Nanobody design against a Streptomyces DUF4265 protein

This site on a Streptomyces DUF4265 domain-containing protein mixes exposed aromatic and aliphatic side chains with charged groups and open loop backbone. A binder has to cover the nonpolar surface without leaving the polar groups buried and unpaired. All structures and changes in binding described here are computed, not measured.

Target sequence: MSSAEVQTAVDHGDGTARLDSIPWFVRGLACGDVVVTEPDEEGVRWAGEVVRCSGNCTIRLIVFRDGGSGPARQSVINAFRDLGVDGEGIGRFGMVALDVPPTADLAKVRRLLDHGVVKEWWDMEEGCITDRWRAVSA

Starting nanobody: EVQLVESGGGLVQPGGSLRLSCAASGYTSSIYVMGWYRQAPGKGREFVAAIFSNGRLNYADSVKGRFTISRDNSKNTVYLQMNSLRAEDTAVYYCAALDRERGGYEYWGQGTQVTVSS

Here is the predicted structure of the unmutated complex.
């Protein structure tokens, strides 16, 4: 059984669903991916095999200013939105999730992310990345 | 599942110190972050400090330089050392944890009262 619970998705009605929100703590999944859904005995739906990749990357940040307060996280989200990247504050503890579509300028996105790490504006984790992302040089 | 038990709260005078503990028990191998929130009467819960599984720390601006979060992995326990306490630090302090494998499921302790009063 997959360890990833499907939180928000558009059900296709054929045992698959398209994720329509940024997956939080699940490695290898991105917004827009189509996955097989697997209900358990309790009716909770779990993400199974990815049957179609969106090409999006999922990046998670820990925002440091004021413990990643709402305004601090929104400021970070706005900066990435200017680069064509959607984002949201996720859960608690200063966390932001970024959804990087394949149409974004990955080099610019990567440079801003790396700059923020160097400046200690945030810490980052790559939740789901593509080969194009891996190929981007700073 | 995970249970969190806080201890170390109490009454202290301004300028004093307290050390809070949060012991985690149960299936803790997938806990991503542990930390502290606090709630004063009539207010919402406010972030205080966190320690992530990779060792990274985060603090609210209001406590930076006065509070220190640390972890003893051998005991599955997180500590909050609170120095230079002020009346505004009076609150119920809650330990919280997020579980990576259950979609970021939030576990909370029952809270421990900290009162800073002359």

Numbering is sequential along each chain and follows no antibody scheme. At the start, binder Val33, Tyr37, Phe47, Ala50 and Leu98 surround target Phe93. The nanobody's CDR2 loop lies along target Ile62 to Gly67, binder Tyr32 hydrogen-bonds to target Glu125, and binder Glu106 forms a salt bridge with target Arg92. Every replacement is made in the current lead, initially this nanobody, and judged against it.

Mutant 1. Applied to this binder, E101N is predicted to be neutral for binding. Glu101 in CDR3 has no lasting contact with the target, and asparagine only grazes target Trp46, so little seems to be at stake. The current lead stays.

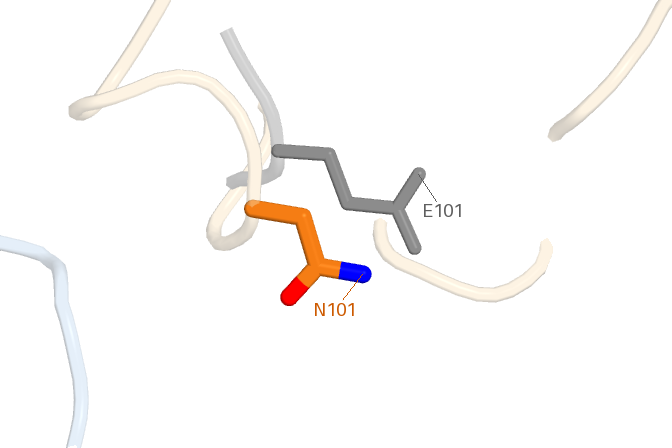
E101N, with no target residue near enough to draw; close-ups show old side chains in gray, new ones in orange and target residues in blue. Only one of the repeated predictions is pictured each time, with dashes for its possible hydrogen bonds; the discussion ignores those that don't recur across predictions.

Mutant 2. Once Y59W is made, the modelled interaction is preserved. This CDR2 position hydrogen-bonds to target Gly67 backbone to backbone, which probably explains why either ring serves. Binder Arg100 also comes near the like-charged target Arg60. The replacement is not kept.

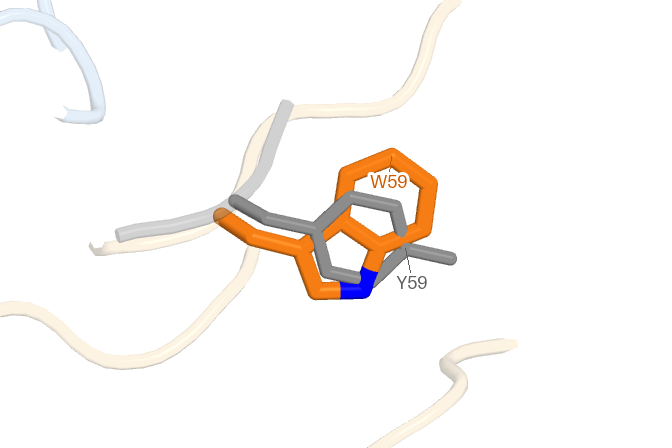
Y59W, with no target residue close enough to show.

Mutant 3. With R56H/R100Q, predicted binding gets worse. His56 in CDR2 rests on target Phe64 as arginine does, while Gln100 in CDR3 makes fuller contact with target Phe25. These contacts do not explain the loss, and neither replacement can be blamed alone. Both are dropped.

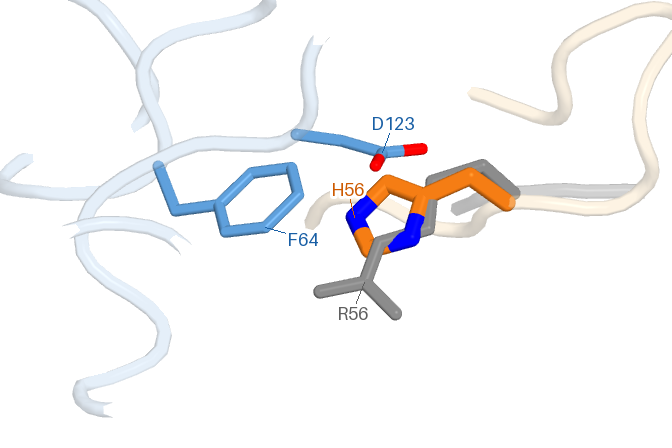
R56H beside target Phe64 and Asp123.

Mutant 4. G35Y is predicted to be strongly detrimental. Gly35 in CDR1 lies just within reach of target Phe93, and the mutant cannot be placed reliably on the target. A tyrosine here likely fills space that the target's ring needs, so glycine stays.

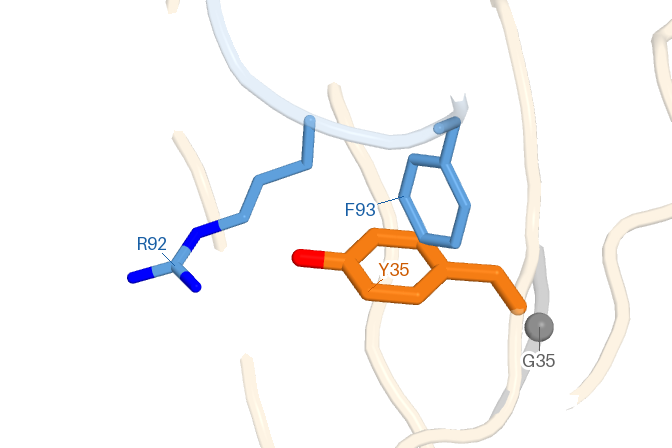
G35Y laid onto the earlier pose, with target Arg92 and Phe93.

Mutant 5. Once V33M is made, the computed interaction is undermined. Both side chains at this CDR1 position lie against target Phe93, and binder Leu98 even gains contact with target Phe25. The contacts offer no clear cause, though compact valine may fit better than flexible methionine. Valine is retained.

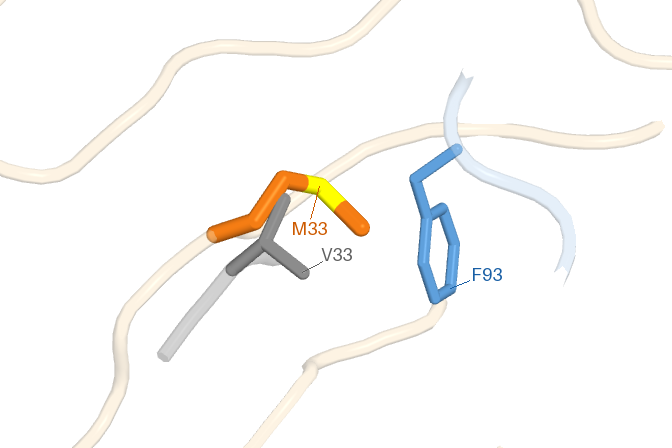
V33M next to target Phe93.

Mutant 6. When it comes to A96T, predicted binding stays about where it was. Alanine and threonine at the base of CDR3 both merely brush target Phe93. Binder Leu98 again picks up target Phe25 without evident benefit, and the current lead is unchanged.

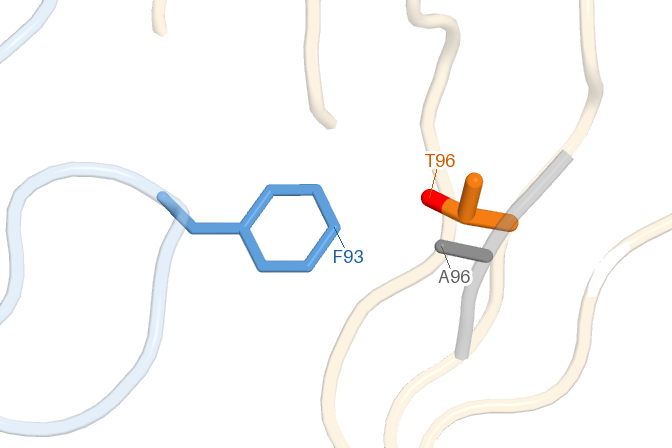
A96T near target Phe93.

Mutant 7. In this binder, N58H/R100N is predicted to be highly detrimental. Asn58 in CDR2 hydrogen-bonds to the backbone of target Val63 and sits against target Phe64 and Gly67, whereas binder Arg100 only skims target Phe25. The mutant has no dependable bound arrangement. Disturbing the close fit of Asn58 is a plausible cause, but the replacements are not tested separately. Neither is kept.

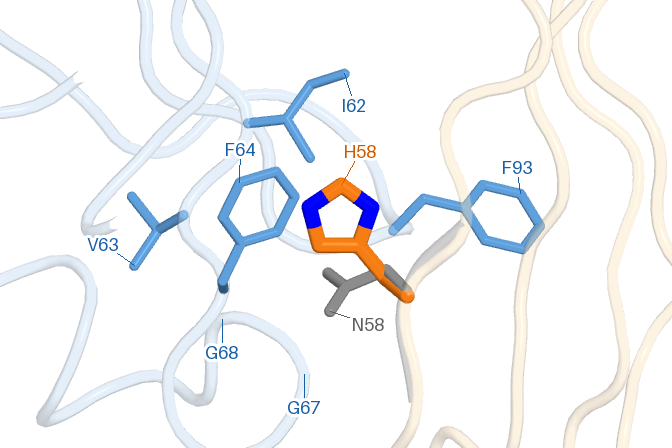
N58H laid onto the earlier pose, with target Ile62, Val63, Phe64 and Gly67.

Mutant 8. Once L98E is made, the predicted interaction is strengthened. Leu98 in CDR3 leans on target Phe93; glutamate keeps that contact, reaches target Gly91 and hydrogen-bonds to the backbone of target Arg92. Binder Tyr37 moves its hydrogen bond from the backbone of target Phe93 to that of Arg92. The gain plausibly comes from giving this loop a polar partner while still covering the ring. This mutant becomes the current lead.

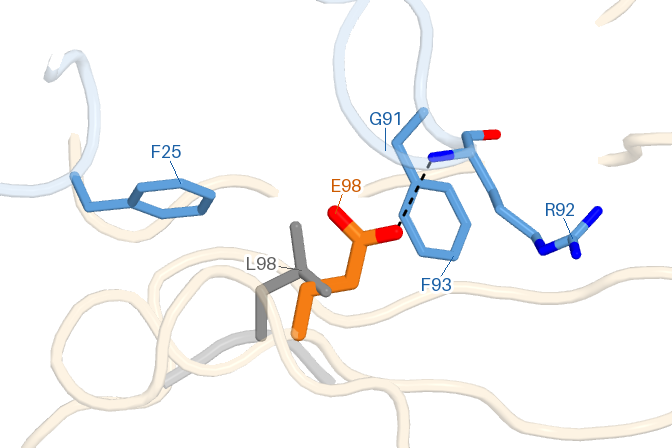
L98E with target Phe25, Gly91, Arg92 and Phe93.

Mutant 9. With E98D, computed binding holds about level. Aspartate keeps the bond to the target Arg92 backbone and the contact with target Phe93, and adds a salt bridge to that arginine, but no longer lies against target Gly91. Binder Ala97 gains a backbone hydrogen bond to target Arg92, and binder Tyr37 returns to its original partner. These exchanges appear to cancel, and Glu98 stays.

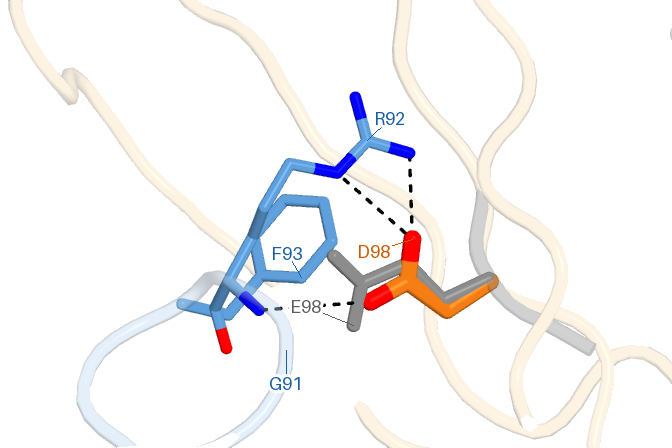
E98D with target Gly91, Arg92 and Phe93.

Mutant 10. Applied to the current lead, G103F is predicted to harm binding. Gly103 in CDR3 lightly touches target Gln7 and Phe25, and the new ring settles against the latter. Added contact does not account for a loss; the loop may need a backbone shape that favors glycine. The replacement is dropped.

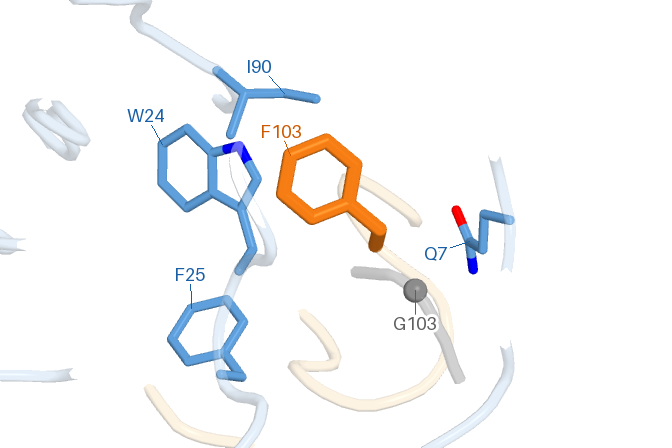
G103F with target Gln7, Trp24, Phe25 and Ile90.

Mutant 11. Once R100W is made, the modelled interaction grows stronger. Where arginine hardly reaches target Phe25, tryptophan nestles against target Trp24, Phe25, Arg60 and Met95. The broad, neutral indole probably suits this largely nonpolar patch, and it removes a positive charge near the target's arginine. The starting hydrogen bond from binder Tyr32 to target Glu125 also reappears. The current lead is now L98E/R100W.

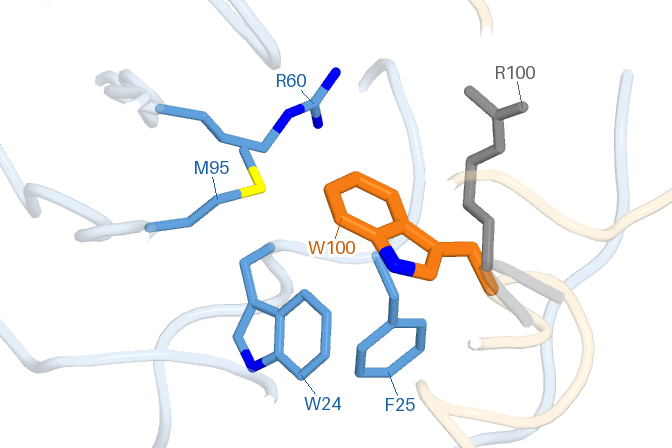
R100W with target Trp24, Phe25, Arg60 and Met95.

Mutant 12. As for E98V/W100R, predicted binding gets worse. Binder Val98 touches target Phe93 and Met95, but its side chain cannot hydrogen-bond to the loop. Binder Arg100 keeps target Phe25 and forms a salt bridge with target Glu125, yet gives up tryptophan's other contacts. The nanobody shifts, and its Tyr32 loses the bond to target Glu125. Both replacements may contribute, and neither is kept.

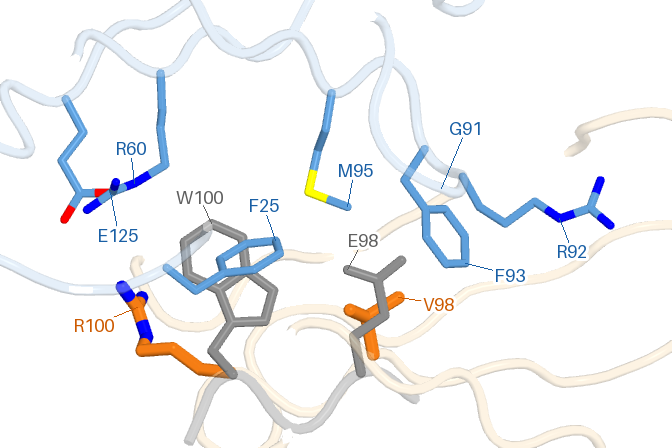
E98V/W100R with target Phe25, Arg60, Arg92, Phe93, Met95 and Glu125.

Mutant 13. G104D is predicted to be severely detrimental. Gly104 in CDR3 skirts target Trp24 and Phe25, while aspartate finds no stable partner. Binder Trp100 loses target Trp24, and binder Tyr32 and Asp61 lose hydrogen bonds to target Glu125 and Asp66, respectively. Such scattered losses suggest that an altered loop disturbs the wider fit. Glycine stays.

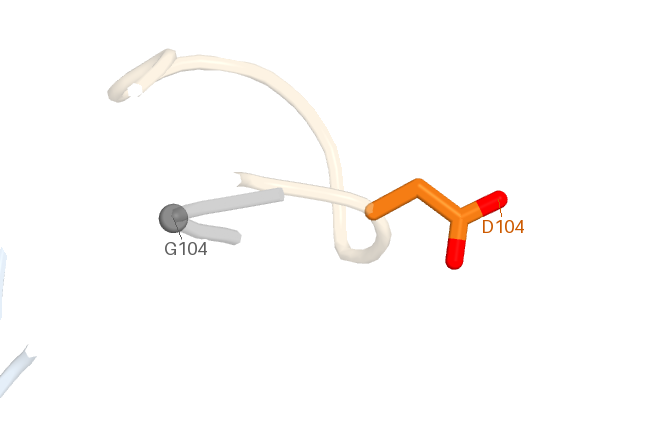
G104D, with the old binder laid onto the new pose and no target residue near enough to draw.

Mutant 14. Once G35K is made, the computed interaction is badly undermined. Glycine's slight contact with target Phe93 gives way to a model with no trustworthy placement. Lysine and tyrosine differ chemically yet fare alike here, which points to a lack of room. The current lead stands.

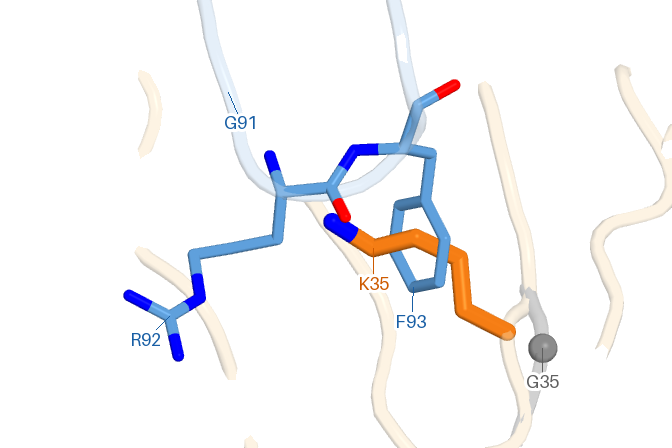
G35K laid onto the earlier pose, with target Gly91, Arg92 and Phe93.

Mutant 15. With G103S, predicted binding gets much worse. Serine keeps glycine's faint contacts with target Gln7, Trp24 and Phe25 and brushes target Glu5. However, binder Trp100 loses target Met95, and the same hydrogen bonds disappear as with G104D. Since small and large side chains both hurt, backbone freedom seems the likelier requirement. Glycine is retained.

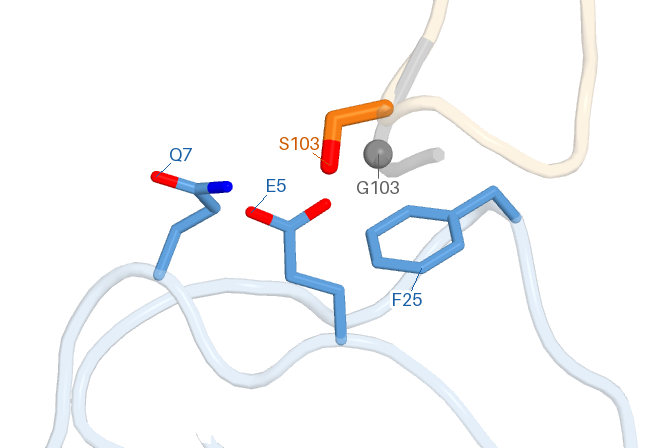
G103S with target Glu5, Gln7 and Phe25.

Mutant 16. Applied to the current lead, S29F/F52Y is predicted to be beneficial. Position 29 in CDR1 makes no persistent target contact before or after. Tyr52 in CDR2 keeps phenylalanine's contacts with target Ile62, Phe93 and Met95 and adds a hydrogen bond to the Phe93 backbone, while binder Arg56 leaves target Ile62. The new hydroxyl is a plausible source of the gain, but neither replacement is isolated. Both are carried forward.

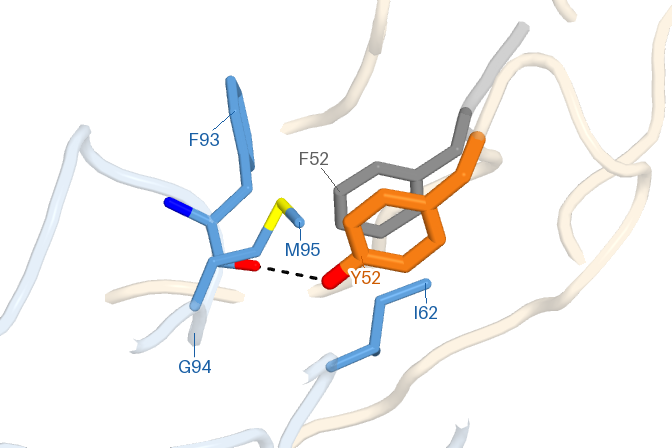
F52Y with target Ile62, Phe93, Gly94 and Met95.

The best design overall is S29F/F52Y/L98E/R100W, which has a confidently modelled interface and is predicted to bind far better than the start.

Final sequence: EVQLVESGGGLVQPGGSLRLSCAASGYTFSIYVMGWYRQAPGKGREFVAAIYSNGRLNYADSVKGRFTISRDNSKNTVYLQMNSLRAEDTAVYYCAAEDWERGGYEYWGQGTQVTVSS

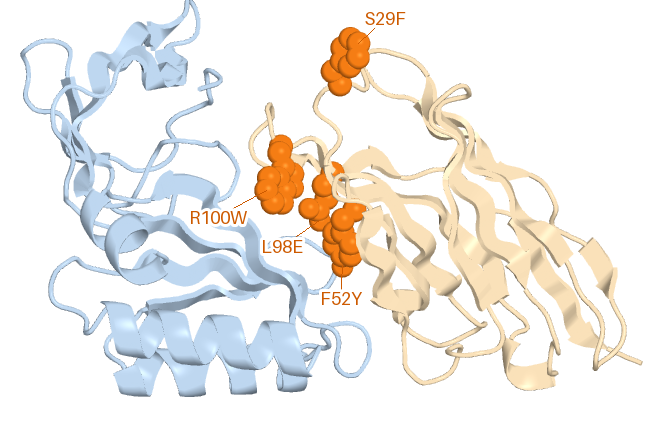
The final complex, with the target pale blue, the binder pale orange and side chains that differ from the start as orange spheres.

The predictions favor a binder that encloses target Phe93 with compact nonpolar and aromatic side chains, here Val33, Ala50, Tyr37 and Phe47, and also pairs with the surrounding backbone. An acidic residue at binder position 98 provides such pairing, with glutamate and aspartate about equal; so does Tyr52, though it is tested only alongside Phe29. The patch formed by target Trp24, Phe25, Arg60 and Met95 favors tryptophan at binder position 100. Around these, the final model has binder Glu106 and Trp108 holding target Arg92, binder Asn58 and Tyr59 bonding to target backbone, and binder Tyr32, Asn54 and Arg56 meeting the acidic edge of target Glu120, Asp123 and Glu125.

The predictions disfavor bulk at binder Gly35, methionine in place of Val33, and replacement of Gly103 or Gly104. These glycines make little contact and can look like spare positions, but they appear to supply the space and loop shape on which the interface depends.